# Side-chain substitutions in a minibinder against an acyl carrier protein

Target, an acyl carrier protein from the Terrabacteria group: MEIENTIKKIMVAYLLPGAQADRIGLDDSLRHVHGLDSLGVVELRVQCEDLFGIRISDRDFLSENFASVRTVAALVRRLLHEAA

Starting minibinder, 94 residues: GPLFDEEDFEEHPGLAPLRPVNDPERRRRIVERLLRMAEWFGEDPAAVLEKYEARFLERARDAPPRFRRRIRRAFRLLAEESAEVQAEARRARR

Here is the predicted structure of the unmutated complex.
């Protein structure tokens, strides 16, 4: 849950002004429920790389990996494990 | 010289996504990622860049005009790179 909470904080701070982190469901479609656009996904990738200390390759930069907080968190966990 | 240094990002953490714009190779990678996502979302890359520029200017609304002009220059560089990458892609399809 720590990774998911950090992702929600990124969203509230930078991507979705006026949103509240506790109102972002883990399985909410970032695009359809929260209106995340193409640049929002690019920004989310950069912020995740910076905050988690990971590199998200172009191979992993797929719409399905950025569909929800849950899928982004799963990607982050996999990359953190691979970096260890 | 670079448009932003690390002190600029310490003073304005919300601008961290612009860090790669200082470097031509990293700037190009951002543009390539944008174009792929814009294609998937069916969005116009120029329109999305304008929206993103407005978002960063809002994050720096209280910054001096010189700093805000540097933000606009960063997005001009991204837009120019976007046009270049798109032109290259059109040539490659022939």
């Amino acid at each position: 849950m720590e990774i998911e909470n950090t992702i929600k904080k990124i969203m509230v701070a930078y991507l979705l002004p006026g949103a509240q982190a506790d109102r972002i469901g883990l399985d909410d479609s970032l695009r359809h429920v929260h209106g995340l656009d193409s640049l929002g996904v690019v920004e989310l990738r950069v912020q995740c790389e910076d905050l988690f200390g990971i590199r998200i390759s172009d191979r992993d930069f797929l719409s399905e990996n950025f569909a929800s907080v849950r899928t982004v968190a799963a990607l982050v966990r996999r990359l953190l494990h691979e970096a260890a | 010289g670079p448009l932003f240094d690390e002190e600029d990002f310490e003073e304005h953490p919300g601008l961290a996504p612009l860090r790669p714009v200082n470097d031509p190779e990293r700037r190009r990678r951002i543009v390539e990622r944008l174009l792929r996502m814009a294609e998937w979302f069916g969005e116009d890359p120029a329109a999305v860049l304008e929206k993103y520029e407005a978002r960063f200017l809002e994050r720096a609304r209280d910054a001096p005009p010189r700093f805000r002009r540097r933000i606009r220059r960063a997005f001009r560089l991204l837009a120019e790179e976007s046009a270049e990458v798109q032109a290259e892609a059109r040539r490659a399809r022939r």

The site centred on target Asp37 and the helix from Ser38 to Asp50, where nonpolar Leu39, Val41 and Val42 sat among charged Glu43 and Arg45. Target Tyr14, Arg31 and the stretch from Asp58 to Ser63 lay around it. All structures were computed, and every effect on binding reflects a calculated interface score rather than a measurement.

## 1. P17F/Y52G

The P17F/Y52G variant ranked lower than the starting design. Binder Pro17 had rested against target Glu43 and Gln47, while binder Tyr52, in helix 4, had covered target Leu39 and hydrogen-bonded to target Glu43. The variant could not be placed reliably. Losing the tyrosine's ring and hydroxyl was a plausible cost, but the two substitutions were not separated.

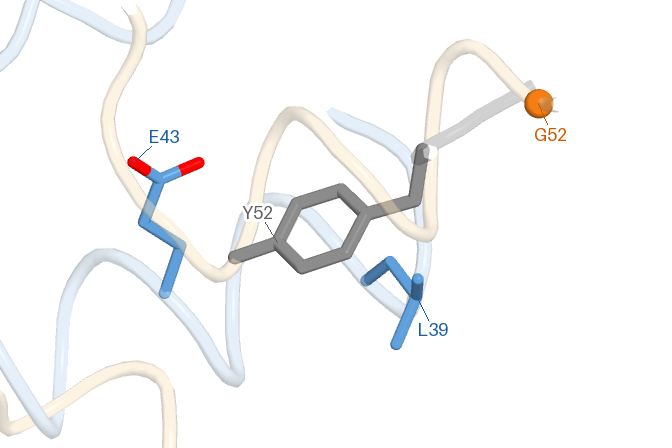
Y52G near target Leu39 and Glu43, with the variant laid onto the earlier pose, the old side chain in gray, the new residue in orange and target residues in blue. In every panel, a dashed line is a polar contact in that particular model; a bond that most other predictions lack is treated as absent in the text.

## 2. E43W

E43W was predicted to diminish binding relative to the start. From a binder loop, Glu43 had lain against target Asp37 and hydrogen-bonded to both the backbone and side chain of target Ser38. No dependable pose emerged with tryptophan, whose bulky ring presumably could not replace a carboxylate as a hydrogen-bond acceptor.

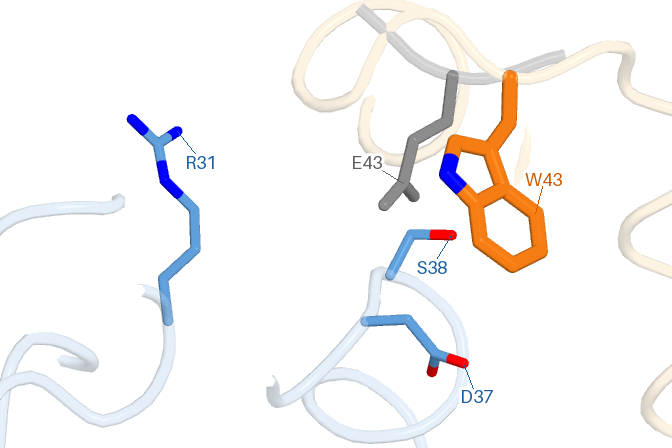
E43W beside target Arg31, Asp37 and Ser38.

## 3. R26W/M37L

R26W/M37L, both in binder helix 3, gave a poorer predicted binder than the start. Arg26 had no consistent partner, whereas Met37 had fitted against target Ser38, Val41 and Phe61. Branched leucine may have suited that space less well than flexible methionine, though the variant's placement was uncertain and the tryptophan could also have mattered.

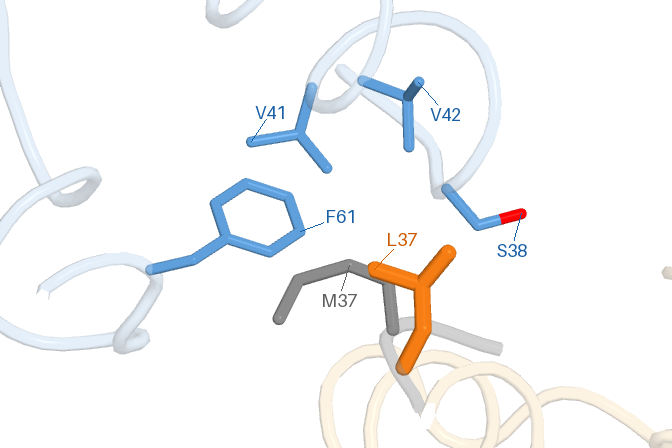
M37L with target Ser38, Val41, Val42 and Phe61.

## 4. P17L/R33E

P17L/R33E ranked far higher than the start and became the current lead. In binder helix 2, Leu17 reached target Leu39 and Val42, a nonpolar match in place of proline's polar neighbours. Binder Pro13 also gained a backbone hydrogen bond to target Gln47.

Binder Arg33 had formed a salt bridge with target Asp58 while sitting near the like charge of target Arg45. Glu33 reversed this, pairing with Arg45 but approaching Asp58. Since that traded one compromise for another, the leucine seemed the likelier source of the gain, although neither substitution was tested alone.

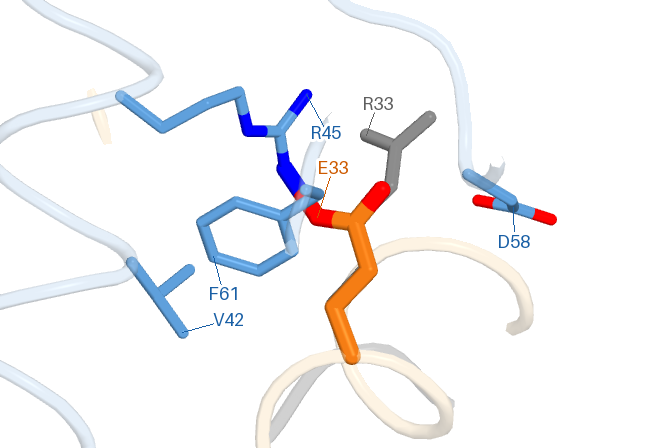
R33E among target Val42, Arg45, Asp58 and Phe61.

## 5. R29L/K51Y

By the score, R29L/K51Y was far inferior to the current lead. Binder Leu29 gave up arginine's hydrogen bond to the backbone of target Ile56, and binder Tyr51 only grazed target Asp37, where lysine had made a salt bridge. These losses apparently outweighed any relief from removing a positive charge near target Arg45 and Arg55.

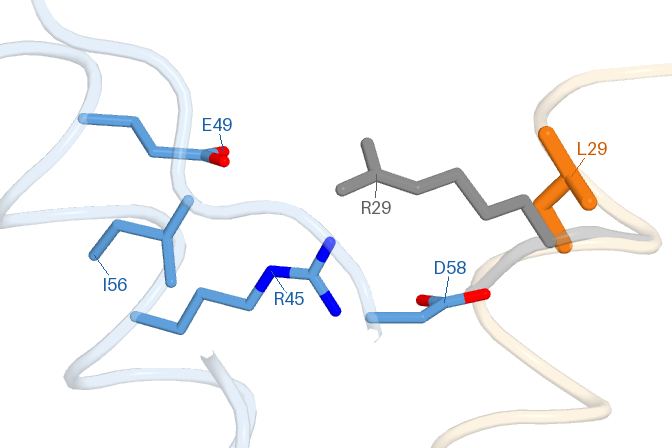
R29L with target Arg45, Glu49, Ile56 and Asp58.

## 6. L34F

L34F was predicted to boost binding, and it joined P17L/R33E in the current lead. This helix 3 position lay against target Ser38 and Leu39 both before and after, so no new partner explained the gain. The broader phenyl ring may simply have covered the same patch more fully.

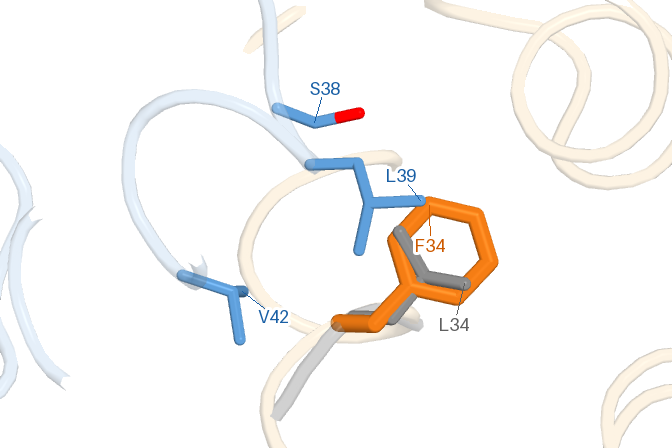
L34F beside target Ser38, Leu39 and Val42.

## 7. I30D/R55V

With I30D/R55V, the design was much less likely to bind, by the model. Binder Ile30 had leaned on target Val42, and aspartate, a poor match for a nonpolar surface, kept no regular contact. Binder Val55 lost arginine's faint contact with target Tyr14 and Leu15, and binder Phe56 came away from target Glu43. Either substitution could have contributed.

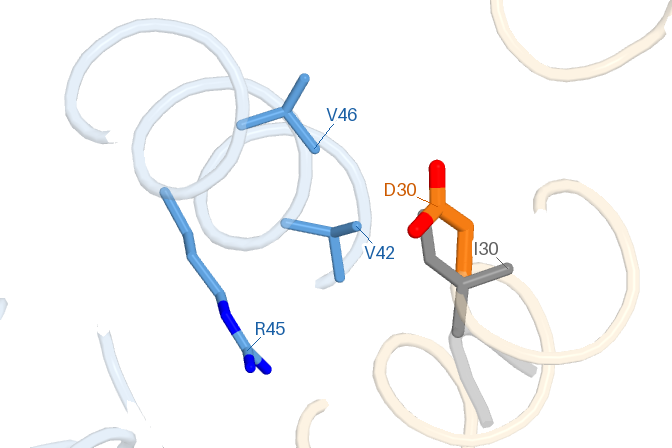
I30D near target Val42, Arg45 and Val46.

## 8. P13L/F41L

P13L/F41L ranked below the current lead. Binder loop position 13 lost its backbone hydrogen bond to target Gln47. In binder helix 3, Leu41 kept the backbone bond to target Arg31 and still touched Arg31 and Ser38, but no longer reached Asp37 or Val41 as phenylalanine had. The salt bridge from binder Arg59 to target Glu43 also disappeared, suggesting a cost spread across the interface.

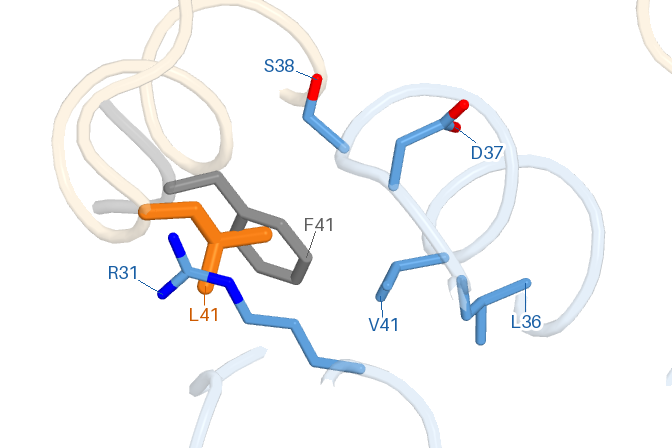
F41L with target Arg31, Leu36, Asp37, Ser38 and Val41.

## 9. E43L

E43L produced a much poorer predicted binder, with no trustworthy pose. Leucine is close to glutamate in size, but its side chain cannot hydrogen-bond to target Ser38. Together with E43W, this single substitution suggested that the binder loop needed polar chemistry here, and that bulk alone did not explain the tryptophan result.

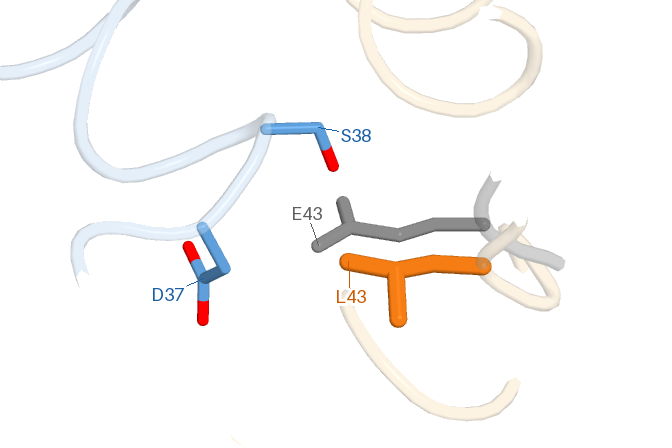
E43L beside target Asp37 and Ser38.

## 10. F34Y/F41Q

F34Y/F41Q was predicted to diminish binding sharply. Binder Tyr34 held on to target Leu39 but lost Ser38, perhaps because the added hydroxyl shifted the ring. Binder Gln41 gained a hydrogen bond to the backbone of target Ser38, yet lost the contact with Val41 and the backbone bond to Arg31. Making both positions more polar seemed a bad trade for close aromatic packing.

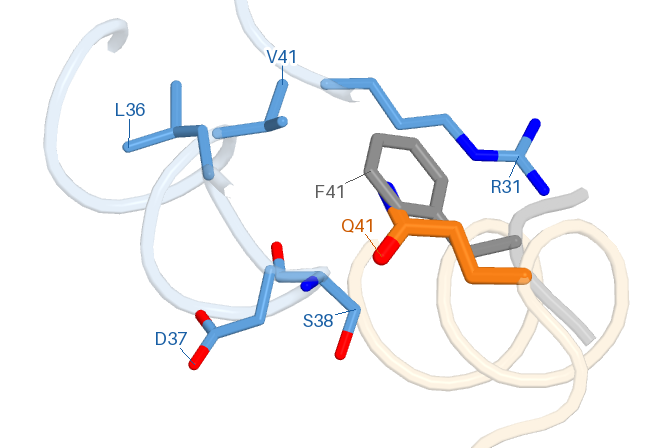
F41Q with target Arg31, Leu36, Asp37, Ser38 and Val41.

## 11. A16W/R36M

A16W/R36M was inferior by the score. Both binder positions had only skimmed the target; now Trp16 lay against target Gln47 and Met36 against target Phe61. Elsewhere, however, binder Pro13, Leu17 and Arg19 lost their respective contacts with target Gln47, Val42 and Asp50. The added packing may have come at the expense of these existing interactions.

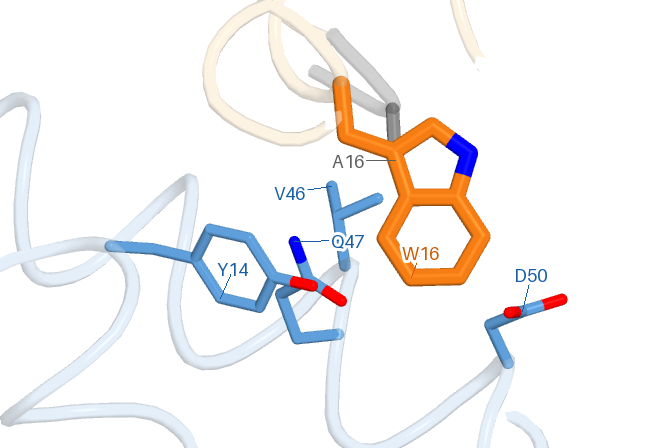
A16W near target Tyr14, Val46, Gln47 and Asp50.

## 12. L17Q/E33A

L17Q/E33A ranked about level with the current lead and was not carried forward. Binder Gln17 left target Leu39 and Val42 for Tyr14 and Glu43, hydrogen-bonding to the Tyr14 backbone. Binder Ala33 still touched target Phe61 but shed both the attraction to Arg45 and the repulsion from Asp58. Binder Arg26 replaced Arg19 as the partner of target Asp50. Gains and losses appeared to cancel, so neither Leu17 nor Glu33 looked indispensable.

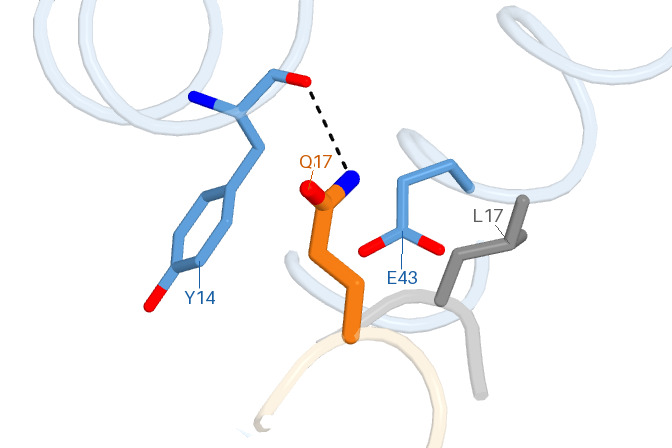
L17Q beside target Tyr14 and Glu43, with the old binder laid onto the new pose.

## 13. R19N/R59V

The model made R19N/R59V far less likely to bind. Binder Arg19 had formed a salt bridge with target Asp50. Binder Arg59, in helix 4, had formed another with target Glu43 while lying against target Tyr14 and bonding to its backbone. Neither replacement kept a lasting contact, consistent with short, neutral side chains lacking the reach and charge these acidic partners favored.

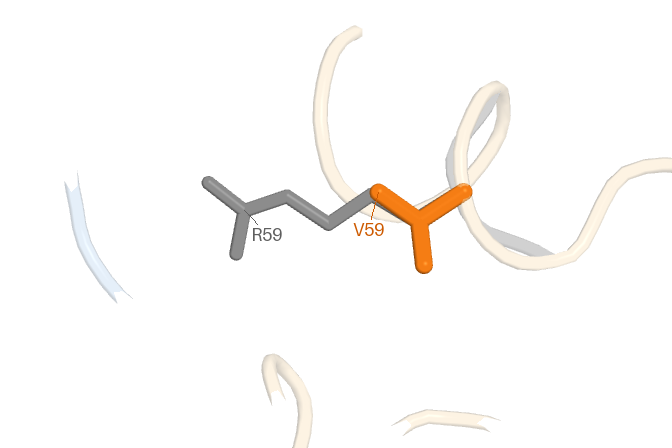
R59V, with the old binder laid onto the new pose and no target residue near enough to draw.

## 14. A16D/F34L

A16D/F34L ranked far below the current lead. Binder Asp16 brought a negative charge close to target Asp50, and binder Pro13 and Leu17 lost their contacts with target Gln47 and Val42, respectively. Binder Leu34 still met target Ser38 and Leu39, but it undid the gain of variant 6. Charge repulsion probably added to that setback.

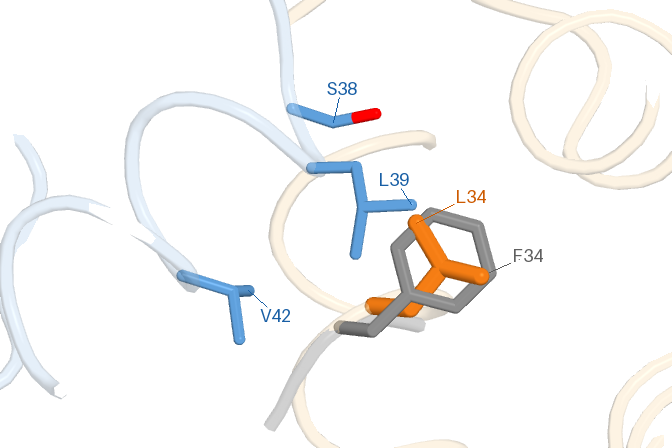
F34L beside target Ser38, Leu39 and Val42.

## 15. R19N/F41S

Predicted binding fell steeply with R19N/F41S. Binder Asn19 again lacked the salt bridge to target Asp50. Where binder Phe41 had spanned target Arg31, Asp37, Ser38 and Val41, the small serine merely brushed Arg31. Every replacement of Phe41 thus covered less of this patch and ranked lower, although each came with a second substitution.

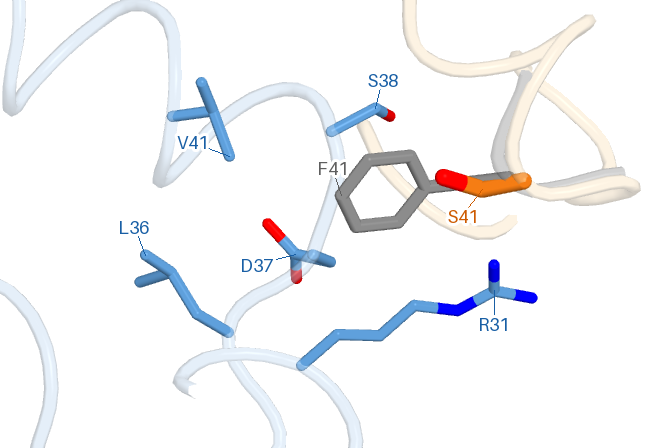
F41S with target Arg31, Leu36, Asp37, Ser38 and Val41.

## 16. E33R/W40E

E33R/W40E was far superior by the score and became the current lead. Binder Arg33 regained its salt bridge to target Asp58, again lying against Arg45 and Phe61. Further along helix 3, Trp40 had rested on target Leu62 and Ser63; Glu40 instead hydrogen-bonded to Ser63, which binder Met37 now also reached.

A smaller polar residue may have suited this edge of the site better than tryptophan. The substitutions were not separated, but the return to arginine showed that a high rank did not require Glu33.

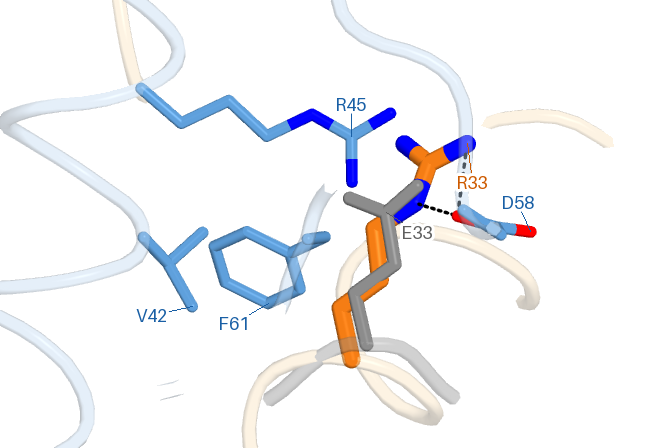
E33R among target Val42, Arg45, Asp58 and Phe61.

## 17. R33F/R55F

R33F/R55F was a far poorer predicted binder than the current lead. Binder Phe33 touched target Arg45, Asp58 and Phe61 but could form no salt bridge. Binder Phe55 met target Tyr14 and Pro17 without arginine's hydrogen bond to the Leu15 backbone. Binder Met37 also withdrew from target Leu62 and Ser63. Aromatic contact apparently did not make up for the lost polar bonds.

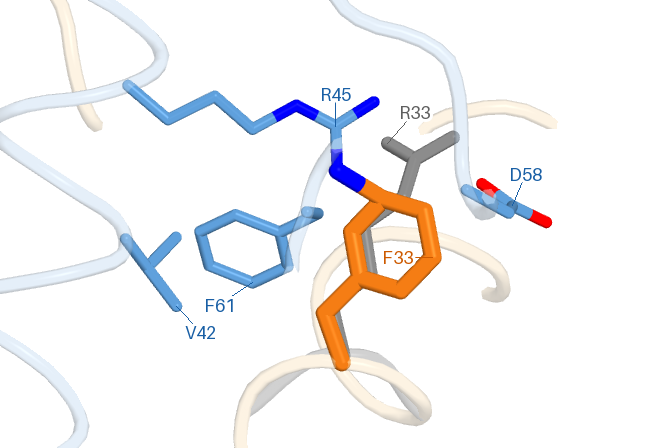
R33F among target Val42, Arg45, Asp58 and Phe61.

## The best design and what the target wants

Variant 16 was best overall and ranked far above the start, differing from it by P17L/L34F/W40E. Its interface was predicted with confidence.

Final sequence: GPLFDEEDFEEHPGLALLRPVNDPERRRRIVERFLRMAEEFGEDPAAVLEKYEARFLERARDAPPRFRRRIRRAFRLLAEESAEVQAEARRARR

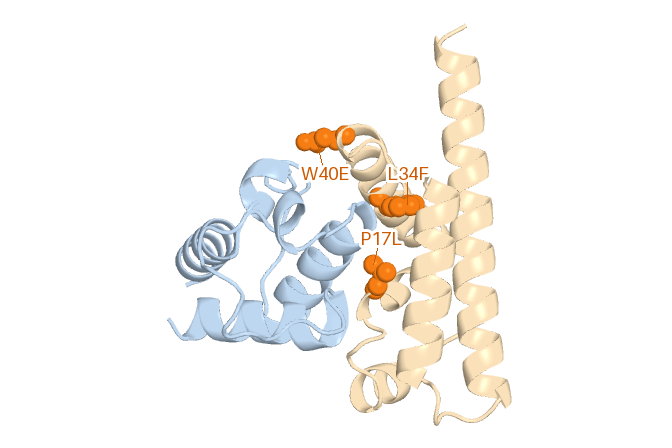
The final complex, with the target in pale blue, the binder in pale orange and the side chains that differ from the start as orange spheres.

The predictions favored a nonpolar centre over the target helix. Binder Leu17, Ile30, Phe34 and Val48 together covered target Leu39 and Val42, flexible Met37 reached from target Ser38 to Phe61, and Phe41 spanned target Arg31 and Val41. Phenylalanine over leucine at position 34 was the only gain isolated by a single substitution, and position 17 tolerated glutamine when paired with E33A.

Around that centre, the model preferred matched polar partners. The clearest was binder Glu43, hydrogen-bonding to target Ser38. Paired substitutions also supported long, positive side chains at binder positions 19, 51 and 59, facing target Asp50, Asp37 and Glu43, respectively. In the best design, binder Glu40, Tyr52 and Arg55 hydrogen-bonded to target Ser63, Asp37 and the Leu15 backbone, in that order. Binder position 33, between opposite target charges, accepted several residues, with arginine in the top-ranked combination.

The predictions disfavored trading these polar bonds for hydrophobic bulk, shrinking Phe41 or making it polar, and placing aspartate against target Val42 or beside target Asp50.